Designing a nanobody against a Klebsiella ProQ/FinO family protein

The target is a Klebsiella protein, or possibly one domain of it, from the ProQ/FinO family of RNA-binding proteins.

Target sequence: WPDFDKGKFRPMKVGIKEQVKAYIDAHPDCGMTFGQWVQAVRVVTGRIEYQRCVKEGEPRYGIHGEPAGVVSAREAEYARLRVARIKARLDAFRDAREKKQHDA

The binder is a 124-residue nanobody, starting from: EVQLVESGGGLVQPGGSLRLSCAASGRIYYIYASGWYRQAPGKGRELVAGILSGGGRTGYADSVKGRFTISRDNAKNTLYLQMNSLRPEDTAVYYCAFEIEDDDDGPFYTYEYWGQGTLVTVSS

This is the structural model for those sequences.
Amino acid sequence: WPDFDKGKFRPMKVGIKEQVKAYIDAHPDCGMTFGQWVQAVRVVTGRIEYQRCVKEGEPRYGIHGEPAGVVSAREAEYARLRVARIKARLDAFRDAREKKQHDA
Amino acid sequence: EVQLVESGGGLVQPGGSLRLSCAASGRIYYIYASGWYRQAPGKGRELVAGILSGGGRTGYADSVKGRFTISRDNAKNTLYLQMNSLRPEDTAVYYCAFEIEDDDDGPFYTYEYWGQGTLVTVSS
Repeated sequence: WPDFDKGKFRPMKVGIKEQVKAYIDAHPDCGMTFGQWVQAVRVVTGRIEYQRCVKEGEPRYGIHGEPAGVVSAREAEYARLRVARIKARLDAFRDAREKKQHDA
Repeated sequence: EVQLVESGGGLVQPGGSLRLSCAASGRIYYIYASGWYRQAPGKGRELVAGILSGGGRTGYADSVKGRFTISRDNAKNTLYLQMNSLRPEDTAVYYCAFEIEDDDDGPFYTYEYWGQGTLVTVSS
């Protein structure tokens, strides 16, 4: 699953859930359930590094590496807002977590 | 569309307690994060307590640690803030916020939803 590999993140296509579900249904021996895939992608899309790659005009990709649309201006704005939210939460609790030592 | 409704604010004396509730309704596929924020008059909005996703646990601002407890009932999509040993400096409008995946069609986009706020006044 290239989108989960170490290295460079890339924007996922619109409708990637449907693509993955169809693939897993057709390949029951692929070693991944749809539920496992959903949990893994939520980790990936929750990373600031992923959201930073989602820029206007960048290609989106399906699970086979095929280009499948581009990031629109509206979609890039959502990614910028999500970067800001992730950063704000990390900053707001950093000192409290350091004092607690075991909050993580 | 997701809507958040806060309740439980009010006037309380120093040393008192209040329990805030925030009920989330609408199309909710996944809750990435949820938290309580507050804004005192003339001040910026600050994060008070959060339930952090991605393997994190609950977190608290230093000013409320040991006095406030955040919890969430996932079956009801309801966030709570138990506020004990209240002080005048806790006086603020309290807001809940959820970061939610609310659309099954997108590439796992999330949106931040905010409640209308509930006033907590701690005064003698």

The site is mostly helical and covers parts of the target's I16–Y50 and R74–K100 stretches, plus loop residues M12–G15 and strand residue R60. All structures and binding effects here are computed, and none is measured. Numbering is sequential along each chain, with no antibody scheme. Each trial's substitutions are made in the nanobody and compared with the reference, the best design so far.

Trial 1. With Y32D in CDR1 and D104L in CDR3, predicted affinity falls sharply. Y32 lies against target R42, and D104 forms a salt bridge with target K17. The variant has no reliable pose, and either loss could be responsible.

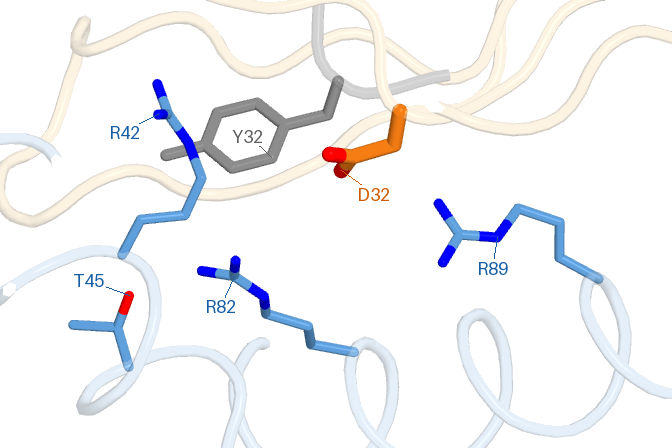
Y32D near target R42, T45, R82 and R89, with the old side chain gray, the new one orange and target residues blue. Throughout, dashed lines are the polar contacts of just the one model drawn; the description keeps to bonds found in a majority of the models.

Trial 2. E101Y in CDR3 is expected to hurt badly. The glutamate pairs with target R42, and without it the complex cannot be modelled confidently. A neutral ring probably cannot replace that charge pairing.

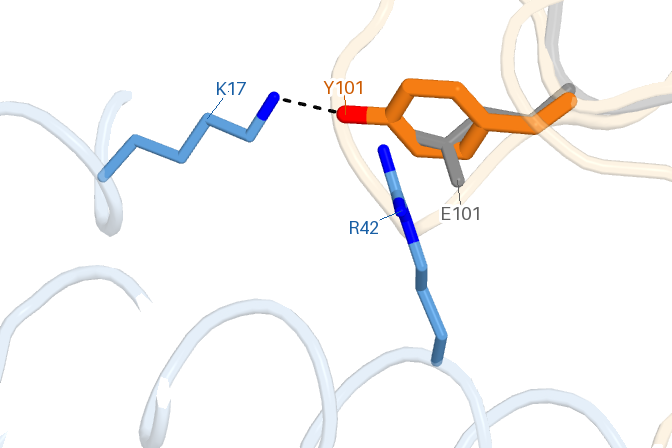
E101Y beside target K17 and R42.

Trial 3. The CDR3 pair Y109G and T110S scores below the reference in predicted binding. Y109 hydrogen-bonds to target R60 and rests on E75, while T110 both hydrogen-bonds to and packs against R82. Trimming the two leaves no dependable pose, so neither can be singled out.

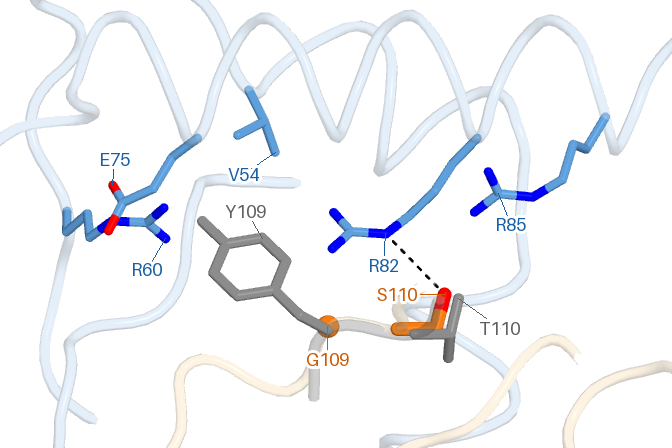
Y109G and T110S with target R60, E75, R82 and R85.

Trial 4. F108N in CDR3 leaves predicted affinity about level. The phenylalanine sits on target W37 and V41, whereas asparagine only grazes M12, K13, T45 and Y50. The pose shifts, and Y109 loses its contacts, but binder P107 reaches V41 and the D104 backbone hydrogen-bonds to K17, perhaps compensating. The starting design stays the reference.

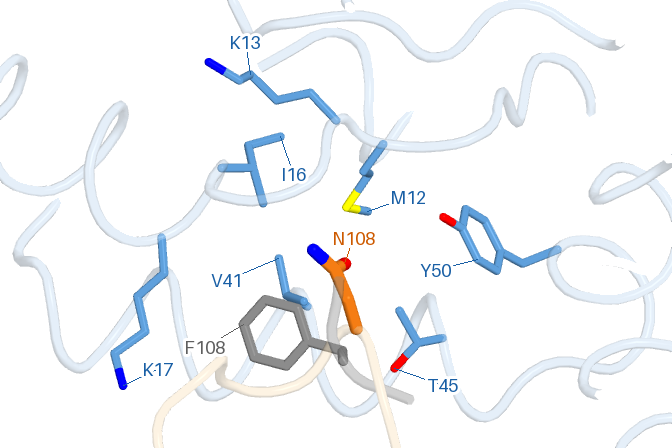
F108N among target M12, K13, V41, T45 and Y50.

Trial 5. Predicted affinity rises with D105Y and F108I, both in CDR3. Y105 packs against target V14, which the aspartate hardly reached, and I108 settles on M12 and I16 in a shifted pose. Better cover of these nonpolar residues plausibly outweighs the contacts lost by binder Y32, A33 and D62. Both substitutions are carried forward.

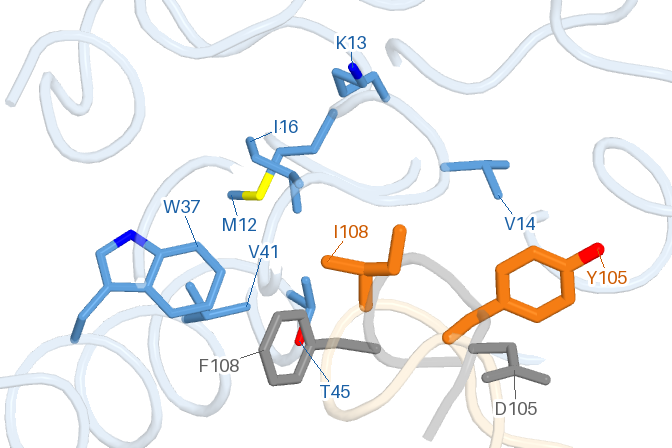
D105Y and F108I with target M12, V14, I16, W37 and V41.

Trial 6. G106Y with Y111E, again in CDR3, is expected to help. Glycine only brushes target K17, while tyrosine supplies a ring that lies against K17 and V38. Position 111 trades packing on target Y78 for a salt bridge with R85. The pose adjusts, restoring the Y32 and A33 contacts. Added packing or charge pairing could explain the gain, and this variant becomes the reference.

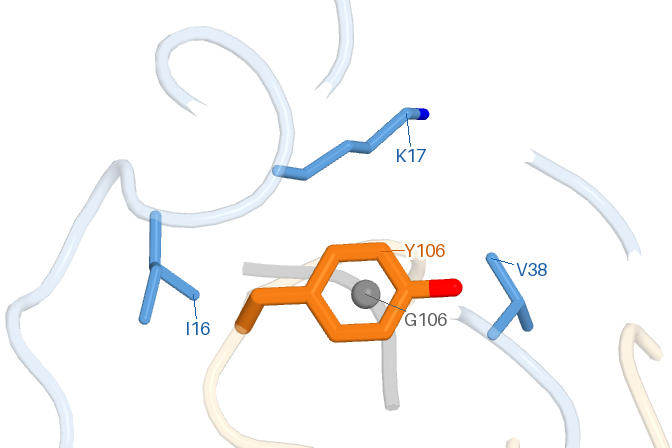
G106Y next to target I16, K17 and V38.

Trial 7. Y105F and P107W together lower predicted affinity. Both original residues touch target V14. F105 finds no steady partner, and W107 lies across K17, W37, V41 and T45. Binder I108, which in the current reference rests on V41 and R42, loses both, suggesting that the bulky indole displaces its neighbor.

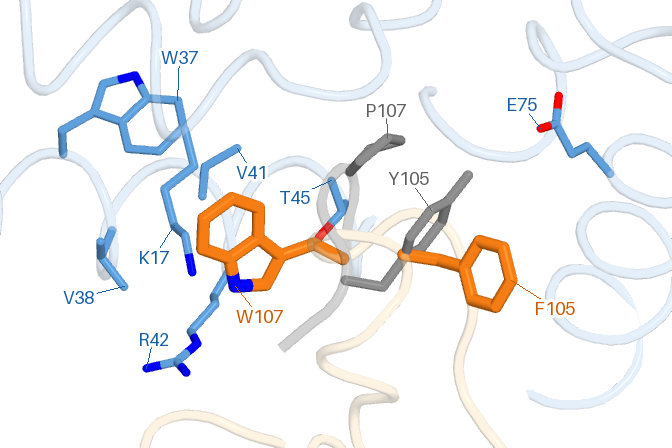
Y105F and P107W with target K17, W37, V41, T45 and E75.

Trial 8. P107D alone scores far below the reference in predicted binding. Proline's contact with target V14 gives way to packing on T45 and a backbone hydrogen bond to R82. The pose moves, and I108 comes off V41. Proline may hold CDR3 in shape, and a carboxylate is a poor match for its nonpolar partner.

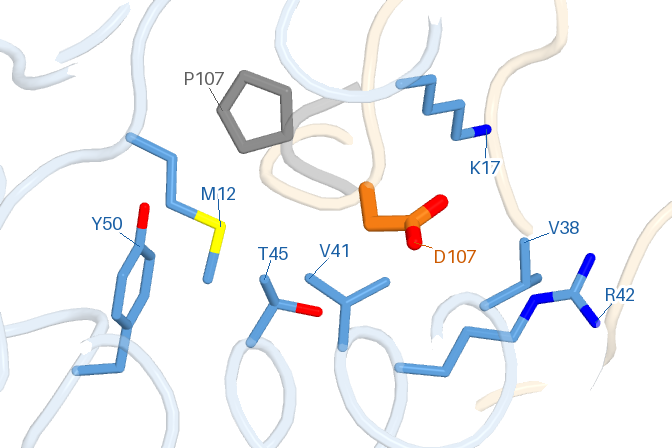
P107D near target M12, V41, R42 and T45.

Trial 9. Y109E raises predicted affinity. By now the tyrosine packs only against target Y78. Glutamate keeps that contact and adds a salt bridge to R74, the likely source of the gain. E109 joins the reference.

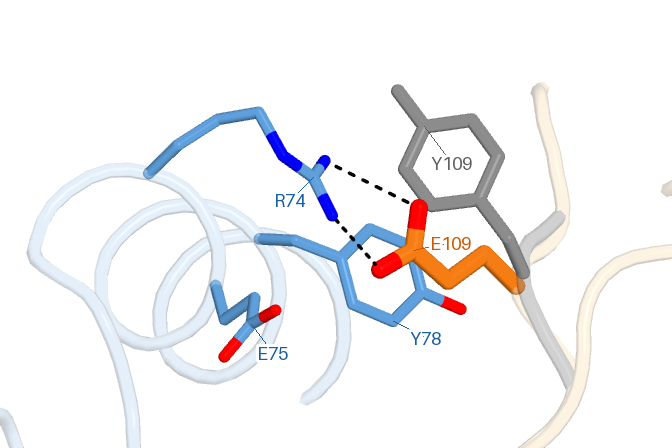
Y109E beside target R74, E75 and Y78.

Trial 10. Y30K in CDR1 plus T110S is expected to hurt substantially. Y30 leans on target R42, whereas lysine, possibly repelled by that arginine, makes no lasting contact. T110 hydrogen-bonds to Y78 and R85 and packs on R82, but serine manages only a backbone hydrogen bond to R82. The nanobody takes a different pose, and the two effects cannot be separated.

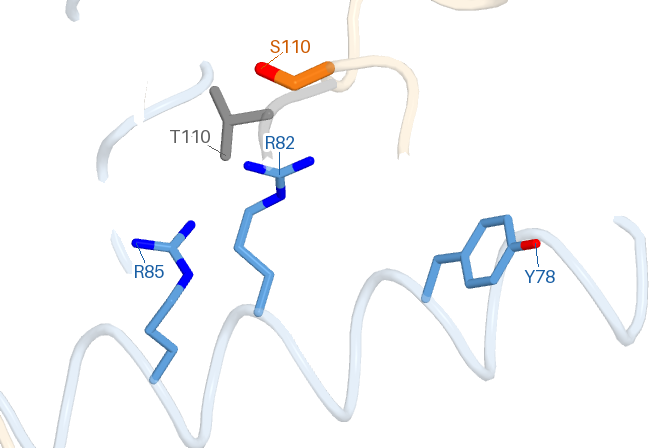
T110S with target Y78, R82 and R85.

Trial 11. Predicted affinity falls steeply for D104Q with I108W. Neutral glutamine gives up the salt bridge and scarcely meets target K17. Tryptophan leaves isoleucine's place on V41 and R42 for M12 and T45, with a backbone hydrogen bond to R82. In the shifted pose, binder Y105 and Y106 lose hydrogen bonds to target E75 and G15. Lost charge and extra bulk may both contribute.

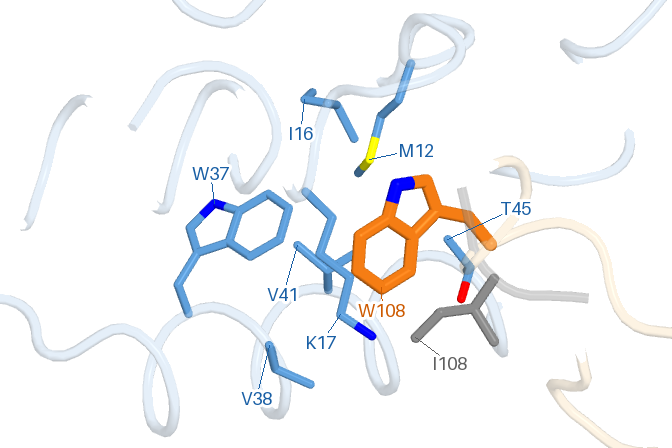
I108W among target M12, I16, W37, V41 and T45.

Trial 12. L52I in CDR2 with I108V scores below the reference in the prediction. I52 sits closer to target R89 and F93 than leucine does, but V108 loses the firm contact with V41 and R42. The shorter side chain at 108 is the likelier cause, though it is not tested alone.

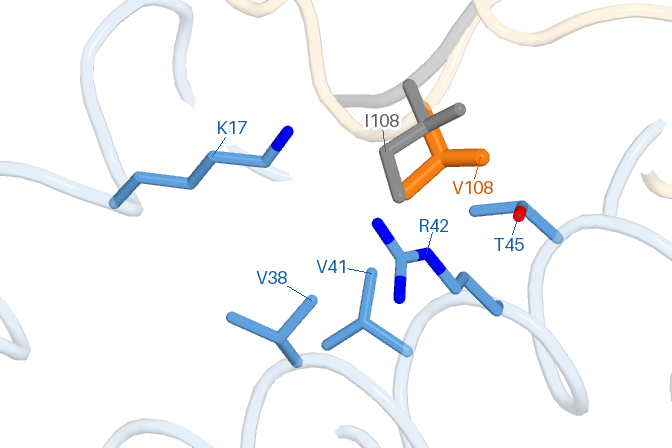
I108V near target V38, V41, R42 and T45.

Trial 13. A33V in CDR1 and E109L bring a large fall in predicted affinity. Valine touches target R89 as alanine does. Leucine keeps the Y78 contact but cannot pair with R74, and binder Y105 loses its hydrogen bond to E75. This fits the value of an acid at 109 seen in trial 9, although A33V may add to the cost.

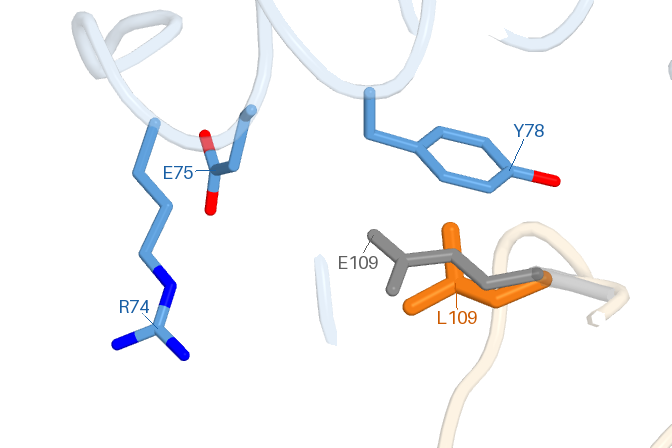
E109L beside target R74, E75 and Y78.

Trial 14. E112W in CDR3 is expected to hurt severely. The glutamate lies against target R85, and the tryptophan variant yields no trustworthy pose. That one contact does not fully explain the drop, which may reflect bulk or the loss of negative charge near arginines.

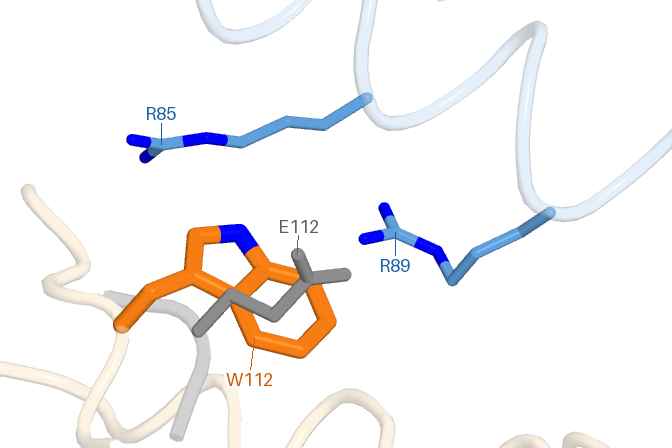
E112W next to target R85 and R89.

Trial 15. For E111W with E112D, predicted binding scores well below the reference. E111 now only skims target R85, while E112 packs against it. With the variant's pose uncertain, one can say only that keeping an acid at 112 is not enough alongside W111.

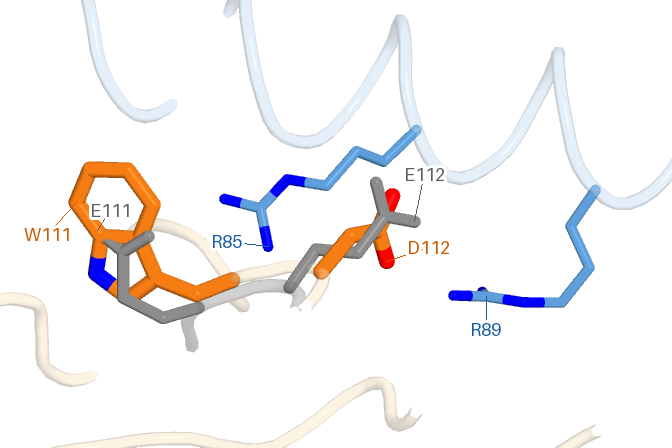
E111W and E112D near target R85 and R89, with the variant laid onto the reference pose.

Trial 16. Y29S in CDR1 with Y106F lowers predicted affinity markedly. Y29 has just a glancing contact with target R42, and serine has no steady one. F106 keeps W37 and V41 and adds V38 and R42, but loses K17 and the backbone hydrogen bond to G15. The pose shifts and the D104–K17 salt bridge breaks. Since the G15 bond does not use the tyrosine hydroxyl, any effect of removing that group is probably indirect.

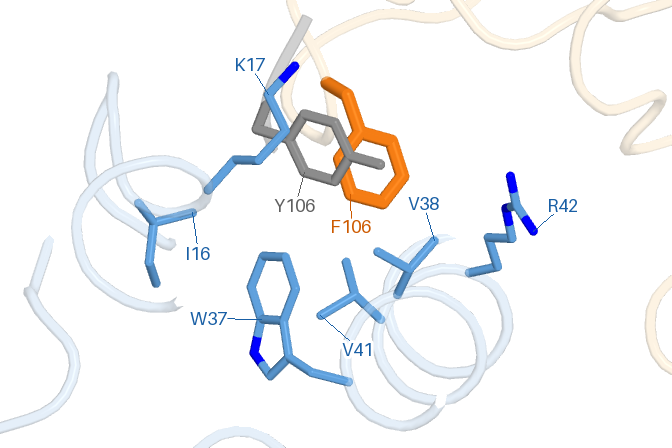
Y106F among target K17, W37, V38, V41 and R42.

Trial 17. D104F makes predicted affinity fall sharply. It removes the salt bridge to target K17, and no convincing pose remains. Along with the leucine and glutamine variants, this single substitution suggests that position 104 needs its negative charge.

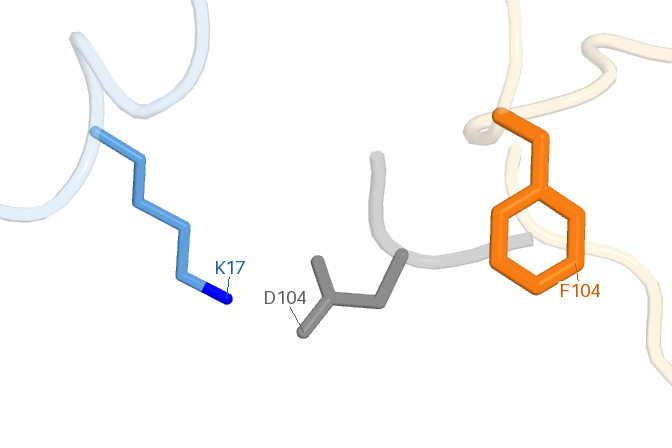
D104F beside target K17, with the variant laid onto the reference pose.

The best design overall comes from trial 9 and carries D105Y, G106Y, F108I, Y109E and Y111E. It has a confidently modelled interface, and its predicted affinity is far above the start's.

Final sequence: EVQLVESGGGLVQPGGSLRLSCAASGRIYYIYASGWYRQAPGKGRELVAGILSGGGRTGYADSVKGRFTISRDNAKNTLYLQMNSLRPEDTAVYYCAFEIEDDDYYPIETEEYWGQGTLVTVSS

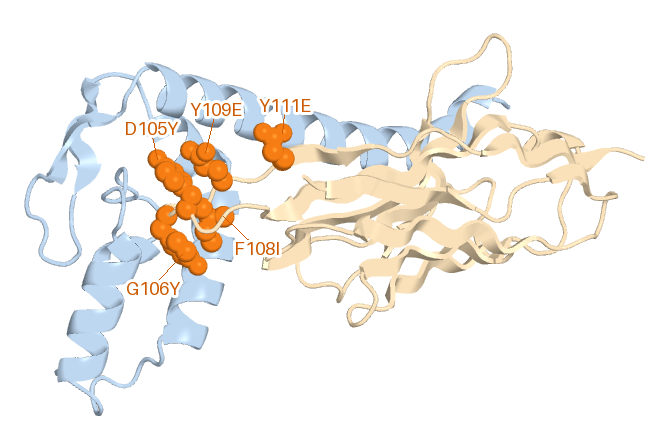
The final complex, with the target pale blue, the nanobody pale orange and the substituted side chains as orange spheres.

The predictions favor a binder whose CDR3 combines well-placed acids with a nonpolar middle. Single substitutions support D104 against target K17, E101 against R42, E109 against R74 and E112 beside R85. Binder E99 also pairs with target R82 and R89, but is untested.

In the middle of the loop, the models favor tyrosines at 105 and 106, proline at 107 and isoleucine at 108, together covering target M12, V14, W37 and V41. Binder T110 ties the loop to Y78, R82 and R85. Of these five, only P107 is tested alone in this arrangement. Outside CDR3, binder Y30 and Y32 flank target R42, while framework residues E46, L47 and D62 meet the helix from A92 to K100.

The predictions argue against neutralizing the acids at 101, 104, 109 or 112, or putting a charge at 107. Tryptophan is also a poor bet at 107, 108, 111 and 112, where every variant containing it is expected to bind less well than its reference.